Mutational analysis of a nanobody designed against a molybdenum cofactor carrier

The target was a molybdenum cofactor carrier from Geobacteraceae, represented by a sequence that may cover only one domain: MMLKKVISGGQTGVDRAGLDAAMDAGIPVGGCCPKGRKSEDGTIPDIYPLQELSTTQYHIRTEKNVVESDGTLILNKGPLTQGTKATYEYTQQHHKAYLIVQLDAEQMIDPAQVVRWIEGQQIRVLNVAGPRESKFPEGIYREASLYLGKVFSMLKEDH

The starting binder was a nanobody, numbered here sequentially along its chain: QVQLQESGGGLVQAGGSLRLSCAASGSLSGLRAMGWYRQAPGKQRELVAAIVKGGSIRYANSVKGRFTISRDNAANTVYLQMNSLKPEDTAVYYCNVYFRGYSYPHKDYWGQGTQVTVSS

This is the structural model for those sequences.
């Protein structure tokens, strides 16, 4: 399997789903988090091996995770806003590979297309990003976990 | 509700060994990780070792090669084998269980703590 590591910022929602789905698939995880291991649900649990930065600012953490990956996979619903929009903008600014999966689209990019993108871009370190849990009344963590579980399962089957 | 039963602490000479155990019972649906933290006097509580869902294991750098964490999934019990103990390992050791992400409230459950004292 070409993919060697999945990283995120450790925030609730898509970030946490990315780490949990990767861990369930036996893929090493990492990434950067703000000083104090901040997230909207409190301190990011120590089981997530994230590098704590010297700043409390989320956007610095977000930029670092984009820059230190080979590509960024964004799982999103609705318009791009706030931290998810910032992630996209950093991929443009730093000329990094990206793919946006719009989970609420009628013709949603399927997990196999994500696998082909990962392989086609030769991504070894994948950054996973998207909205935090509280952005939606129904959340996004479970939906993202299920989707990413399929992606990572397909990557392991290719071997 | 989750209950944790810890055992195995005590007094030991430097270079000795101890084995801690922690049995979890109750509502364990959504369990992500089990592990051990420690807190020495005047210091912040720190992770010692953890086993996460999927089998990944983490150790603090200060205990790598000396401590081994293992889990009996059928008994929902985690063990910490502590070899080559040093006076610096003296602390209260706490069992910790961690449950899934934001879709449930972020929840830790902590044991009562067991004292480990390593004399020189």
């Amino acid at each position: 399997m070409m993919l060697k590591k999945v990283i995120s910022g450790g925030q609730t929602g898509v970030d946490r789903a990315g780490l949990d789905a990767a861990m369930d698939a036996g893929i090493p995880v990492g990434g950067c988090c703000p000083k104090g291991r901040k997230s909207e649900d409190g301190t990011i649990p120590d089981i997530y091996p994230l590098q704590e930065l010297s700043t409390t600012q989320y956007h610095i953490r977000t930029e670092k995770n984009v820059v230190e990956s080979d590509g960024t996979l964004i799982l999103n619903k609705g318009p791009l806003t706030q931290g998810t929009k910032a992630t996209y903008e950093y991929t443009q600014q730093h000329h990094k590979a990206y793919l946006i999966v719009q989970l609420d689209a009628e013709q949603m990019i399927d997990p196999a297309q994500v696998v082909r993108w990962i392989e086609g871009q030769q991504i070894r370190v994948l950054n996973v990003a998207g909205p935090r849990e509280s952005k939606f009344p129904e959340g996004i963590y479970r939906e993202a976990s299920l989707y990413l579980g399929k992606v990572f399962s397909m990557l392991k089957e290719d071997h | 509700q989750v209950q944790l039963q810890e055992s195995g602490g005590g007094l030991v000479q430097a270079g000795g060994s101890l084995r801690l155990s922690c049995a979890a019972s109750g509502s364990l649906s959504g369990l992500r990780a089990m592990g051990w933290y420690r807190q020495a006097p005047g210091k912040q509580r720190e992770l010692v070792a953890a086993i996460v869902k999927g089998g990944s294991i983490r150790y603090a750098n200060s205990v790598k090669g000396r401590f081994t964490i293992s889990r009996d999934n059928a008994a929902n019990t985690v063990y910490l084998q502590m070899n080559s103990l040093k006076p610096e390992d003296t602390a209260v050791y706490y069992c910790n269980v961690y449950f899934r992400g934001y879709s449930y409230p972020h929840k830790d459950y902590w044991g009562q703590g067991t004292q480990v004292t390593v004399s020189s």

The site combined helical target residues, including Asp20, Met23, Asp24, Tyr141 and Arg142, with loops from Gly26 to Pro28 and from Pro45 to Pro49. All structures and outcomes came from a model that predicted and scored each interface, and none was measured experimentally. Each mutant was made from, and compared with, the best design so far, termed the baseline.

The first mutant combined Arg58 to Ile in CDR2 with Tyr98 to Phe and His106 to Asn in CDR3. Arg58 had hydrogen bonded to the backbone of target Asp46 and touched Pro49, Tyr98 had lain against target Pro45, Ile47 and Tyr48, and His106 against target Asp41 and Pro45. The mutant scored below the baseline. It could not be placed reliably on the target, and no single mutation could be blamed.

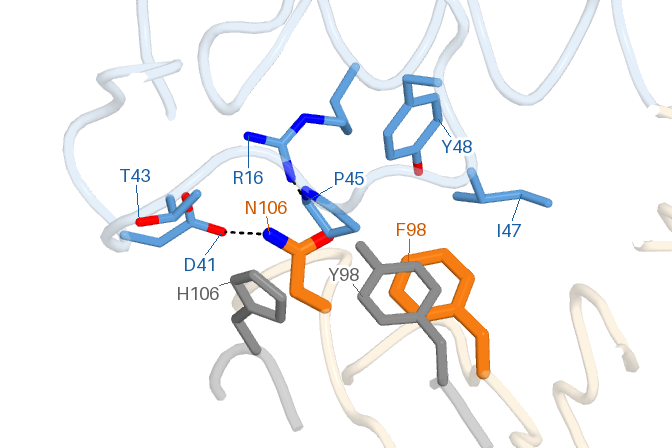
Tyr98 to Phe and His106 to Asn near target Asp41, Pro45, Ile47 and Tyr48, with old side chains gray, new ones orange and target residues blue. The close-ups each come from a single predicted structure, whose polar contacts are dashed; the text follows the consensus of the predictions, so the two can differ.

Gly101 to Ile altered a CDR3 residue that only grazed target Tyr141. The mutation was predicted to be harmful, and the binding geometry was uncertain. The loop may have needed the flexibility of glycine or lacked room for a branched side chain.

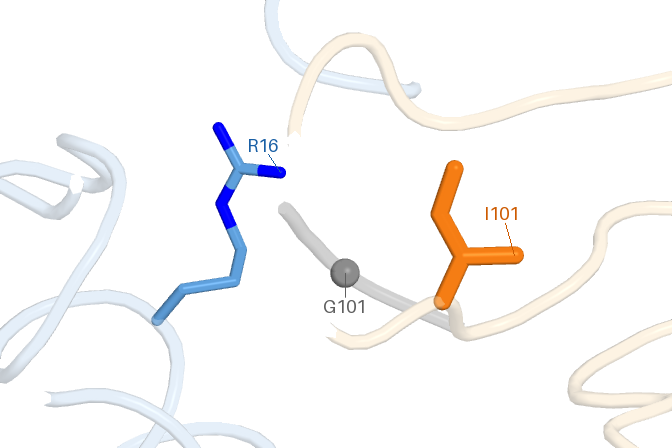
Gly101 to Ile, superimposed on the baseline pose, with target Arg16.

Arg58 to Ser changed only the CDR2 residue contacting target Asp46 and Pro49. This mutant scored below the baseline and yielded no dependable complex. Serine was probably too short to reach the target backbone, and the earlier isoleucine likewise could not have supplied arginine's side-chain hydrogen bond.

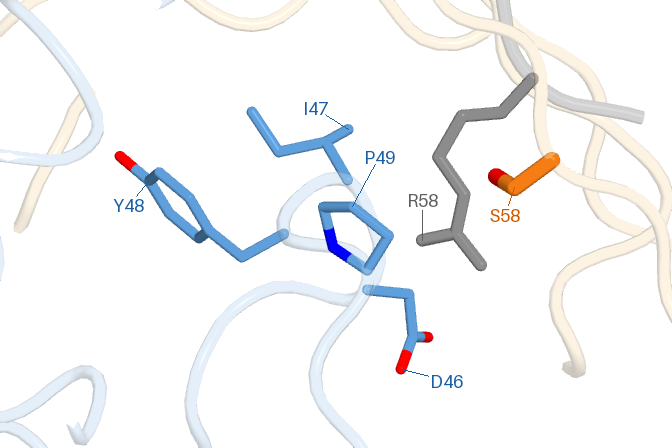
Arg58 to Ser beside target residues Asp46 to Pro49.

In CDR1, Ala33 to Leu enlarged a residue resting against target Ile47. It was predicted to be damaging. No trustworthy contacts emerged, although crowding in a space suited to a methyl group was a plausible cause.

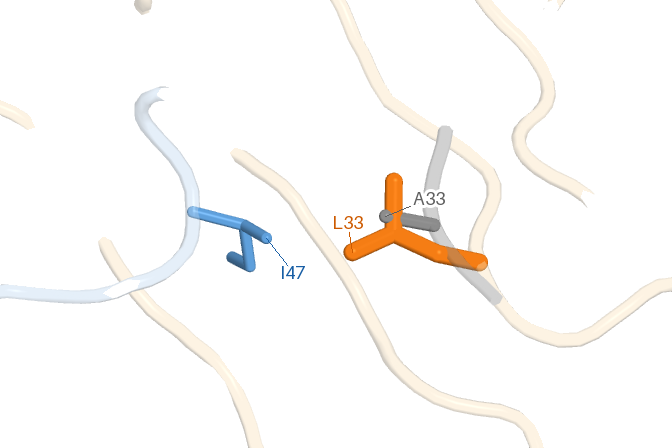
Ala33 to Leu beside target Ile47.

Val52 to Trp replaced a CDR2 residue that touched target Met23. It was predicted to be tolerated, scoring about level with the baseline, and was not retained. Tryptophan reached target Ile47 and Tyr48 as well as Met23, and binder Arg100 gained a salt bridge to target Asp24. However, binder Ala33 lost target Ile47, and binder Tyr98 lost target Pro45 and Tyr48, so gains and losses may have cancelled.

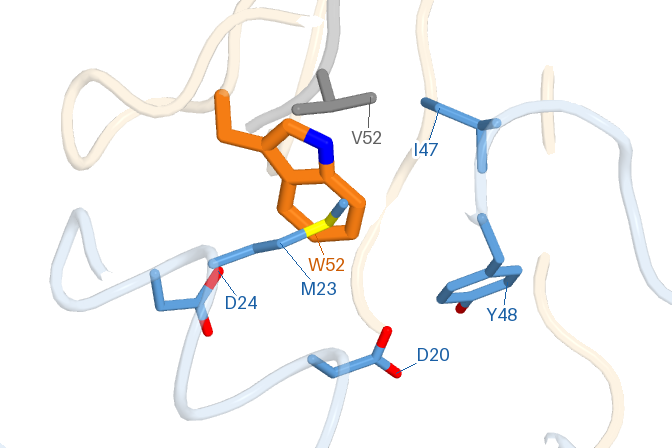
Val52 to Trp with target Met23, Ile47 and Tyr48.

Arg32 to Leu removed a CDR1 charge that formed salt bridges with target Asp20 and Asp24. The mutant scored far above the baseline and replaced it. Leucine still lay against target Asp20, but the nanobody shifted: its Lys53 and Arg100 now paired with target Asp24, and Arg100 also hydrogen bonded to the backbone of target Asp20. A shorter, nonpolar residue apparently allowed a better fit while other basic residues served the acidic helix.

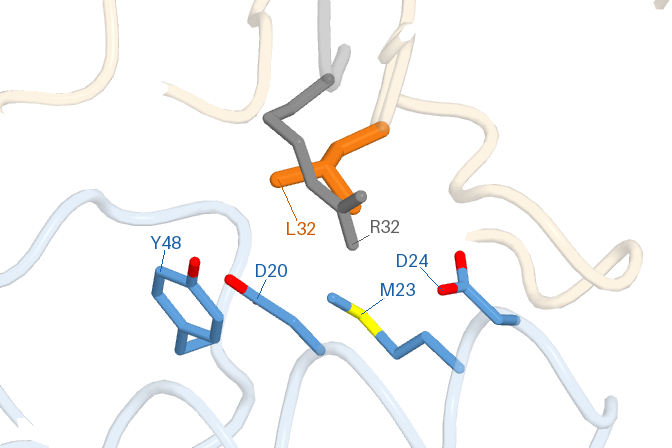
Arg32 to Leu with target Asp20, Met23, Asp24 and Tyr48.

Leu32 to Lys, Arg100 to Phe and Tyr104 to Gly were then combined. Leu32 had touched target Asp20. In CDR3, Arg100 had engaged target Asp20, Asp24 and Tyr141, while Tyr104 had contacted target Thr12, Glu133 and Tyr141 and hydrogen bonded to Arg16 and Asp41. The mutant was a far poorer predicted binder, with no well-defined placement. Restoring a charge at position 32 or removing one at 100 could have contributed, but the effects were not separated.

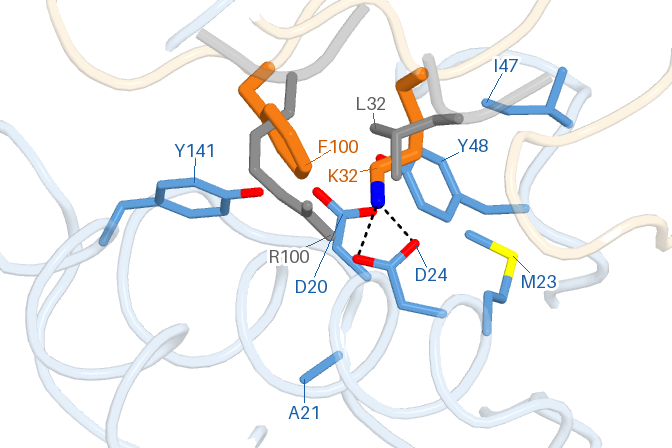
Arg100 to Phe and Leu32 to Lys near target Asp20, Asp24 and Tyr141.

Another mutant carried Tyr98 to Trp, Arg100 to Glu and Tyr102 to Ile, all in CDR3. The original residues had met, respectively, the target loop around Ile47, the acidic helix and Tyr141, and target Tyr141 and Arg142. The set was predicted to be very damaging and left the interface unresolved. Repulsion between the new glutamate and target Asp24 was one possible cause.

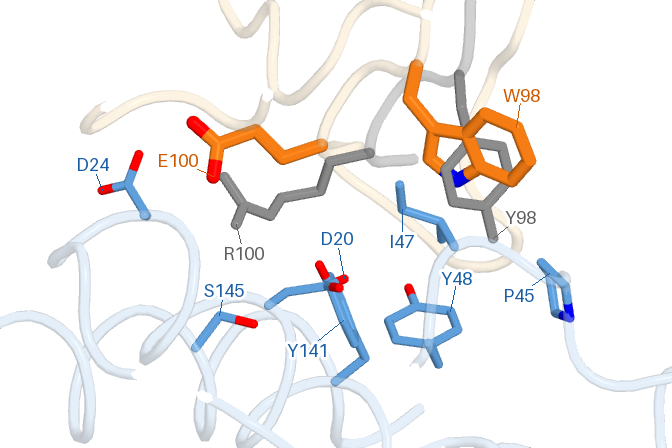
Tyr98 to Trp and Arg100 to Glu with target Asp20, Asp24, Ile47, Tyr48 and Tyr141.

Leu32 to Thr placed a smaller, polar residue at the contact with target Asp20. It scored far below the baseline, without a credible docking arrangement. Removing arginine thus seemed insufficient to explain the earlier gain, which probably also depended on leucine's shape or nonpolar surface.

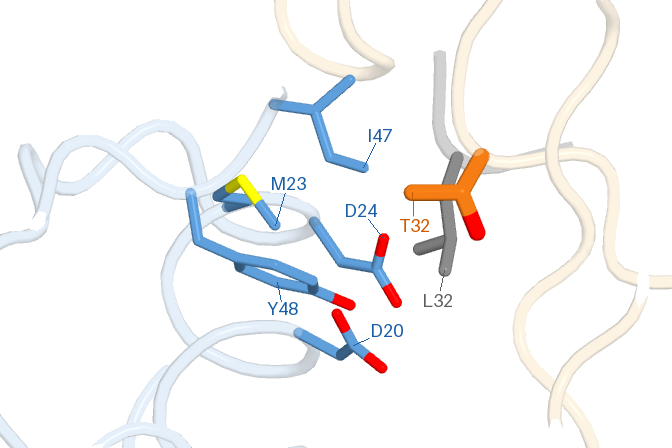
Leu32 to Thr near target Asp20, Met23 and Asp24.

Arg58 to Asp, Tyr102 to Glu and Tyr104 to Lys were introduced together. Arg58 had contacted target Asp46, Ile47 and Pro49, while the tyrosines lay against target Tyr141 and nearby residues. The combination was predicted to be strongly harmful, and its contacts could not be assigned. An aspartate near target Asp46 may have been unfavourable, although any of the mutations could have mattered.

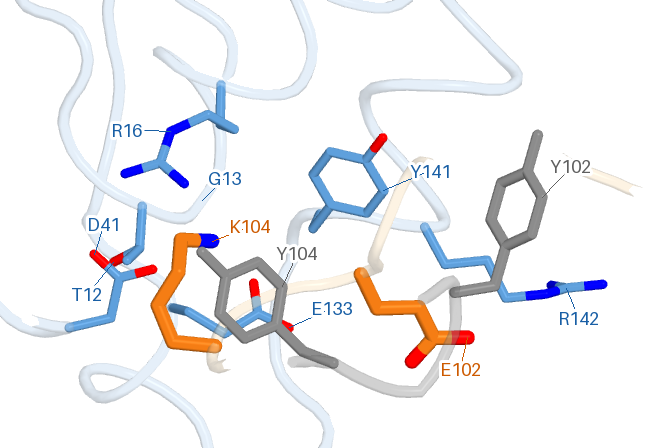
Tyr104 to Lys and Tyr102 to Glu, overlaid on the baseline pose, with target Arg16, Asp41, Glu133, Tyr141 and Arg142.

Tyr104 to Gly was next made alone, deleting the side chain that reached target Thr12, Arg16, Asp41, Glu133 and Tyr141. It was predicted to be advantageous and entered the baseline. Glycine made no persistent target contact, and binder Lys53 lost its salt bridge and Arg100 its hydrogen bonds to the target Asp20 backbone and Tyr141. The contacts therefore did not explain the gain, though relief of loop strain was conceivable. The earlier triple mutant containing this glycine had more likely suffered from its other mutations.

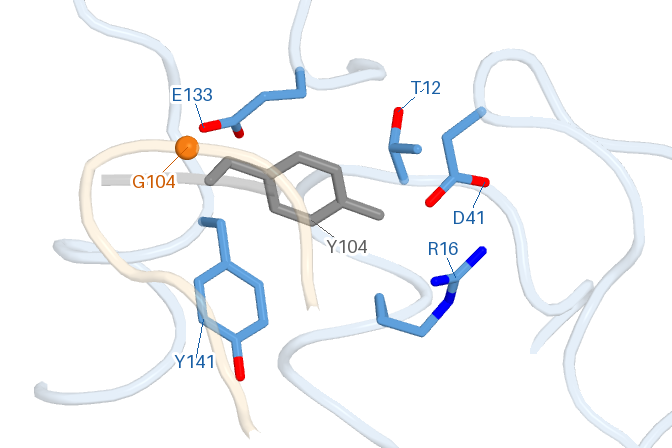
Tyr104 to Gly with target Thr12, Arg16, Asp41, Glu133 and Tyr141.

Val52 to Thr exchanged a methyl for a hydroxyl beside target Met23. The mutant scored above the baseline and was carried forward. Threonine kept the packing and added a hydrogen bond to the Met23 backbone, which probably accounted for part of the benefit. Binder Tyr98 and Arg100 also gained hydrogen bonds to target Tyr48 and Tyr141, respectively, while framework Leu47 lost contact with target Asp46.

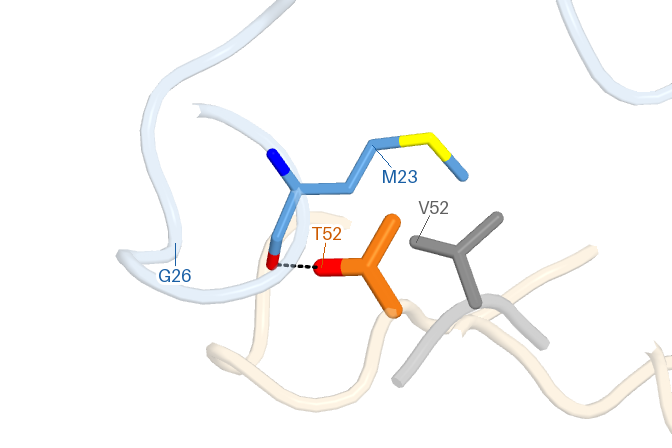
Val52 to Thr with target Met23 and Gly26.

Thr52 to Asp, Ser56 to Asp and Tyr102 to His altered the CDR2 contacts with target Met23 and Gly26 and the CDR3 contact with target Tyr141 and Arg142. This mutant was a much poorer predicted binder whose orientation remained uncertain. Added negative charge near the acidic helix was a reasonable suspect, but was not tested in isolation.

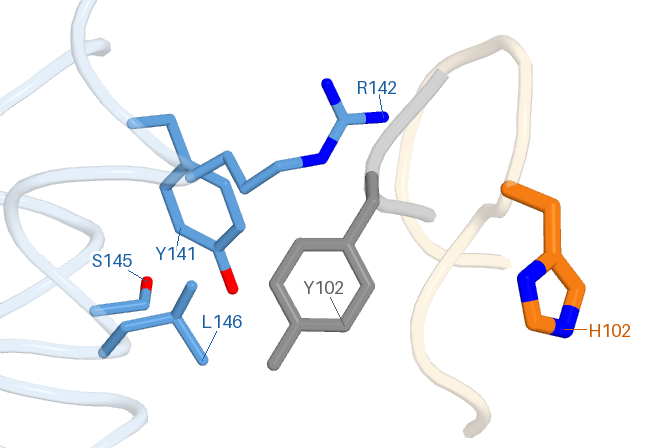
Tyr102 to His, laid onto the baseline pose, near target Tyr141, Arg142 and Ser145.

Tyr102 to Phe removed the hydroxyl from the ring lying against target Tyr141 and Arg142. It was predicted to be harmless but offered no clear gain, so tyrosine stayed. The ring now met target Ser145. Packing increased elsewhere, as between binder Leu32 and target Met23, perhaps offsetting the hydrogen bonds to the target backbone lost by binder Thr52, Gly54 and Arg58.

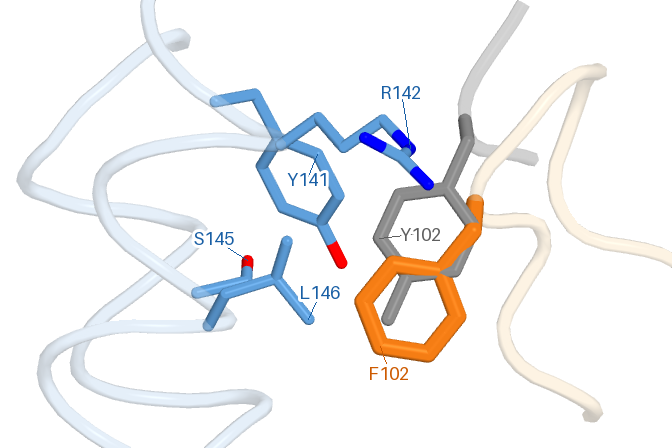
Tyr102 to Phe with target Tyr141, Arg142, Ser145 and Leu146.

Lys53 to Ser and Ser56 to Val in CDR2 were combined with Tyr98 to Phe. Lys53 had touched target Asp24, Ser56 had touched target Gly26, and Tyr98 had rested on target Pro45, Ile47 and Tyr48, hydrogen bonding to the last. The combination was predicted to be helpful and became the baseline. Ser53 hydrogen bonded to target Asp24, Val56 spread across target Gly26, Ile27 and Pro28, and Phe98 kept the ring contacts without the hydrogen bond. Broader nonpolar packing by valine may have helped, but credit could not be apportioned.

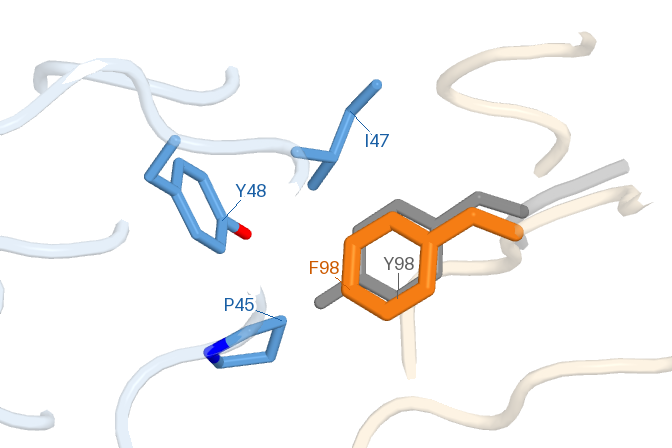
Tyr98 to Phe against target Pro45, Ile47 and Tyr48.

This mutant was the best design overall, with a confidently modelled interface that scored far above the starting one. It carried Arg32 to Leu, Val52 to Thr, Lys53 to Ser, Ser56 to Val, Tyr98 to Phe and Tyr104 to Gly, giving the sequence: QVQLQESGGGLVQAGGSLRLSCAASGSLSGLLAMGWYRQAPGKQRELVAAITSGGVIRYANSVKGRFTISRDNAANTVYLQMNSLKPEDTAVYYCNVFFRGYSGPHKDYWGQGTQVTVSS

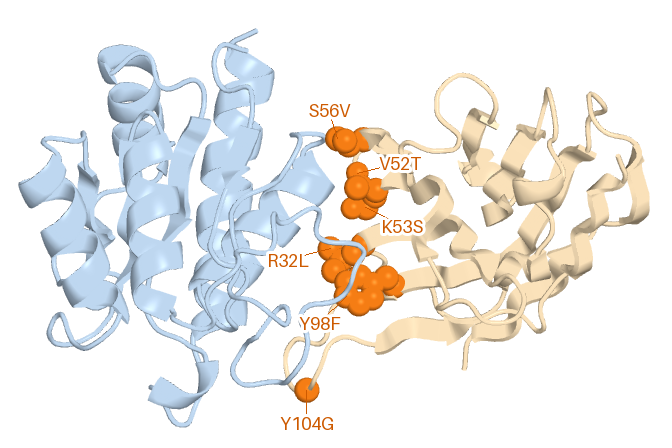
The final complex, with the target pale blue, the binder pale orange and side chains differing from the start as orange spheres.

Taken together, the predictions favoured a binder that met the target's acidic helix with leucine at 32 against Asp20, threonine at 52 and the backbone of glycine at 54 hydrogen bonded to Met23, and serine at 53 and arginine at 100 engaging Asp24. Against the target loops, the favoured design used a small alanine at 33, a nonpolar valine at 56, a long hydrogen bond donor in arginine at 58, and an aromatic ring at 98. Near target Tyr141, the predictions accepted tyrosine or phenylalanine at binder position 102 and preferred glycine at 101 and 104, while binder His106 bridged target Asp20 and Tyr141. They disfavoured arginine or threonine at 32, added bulk at 33 or 101, and shortening Arg58 to serine. Every mutant that introduced acidic residues was also a far poorer predicted binder, although those mutations were only examined alongside others.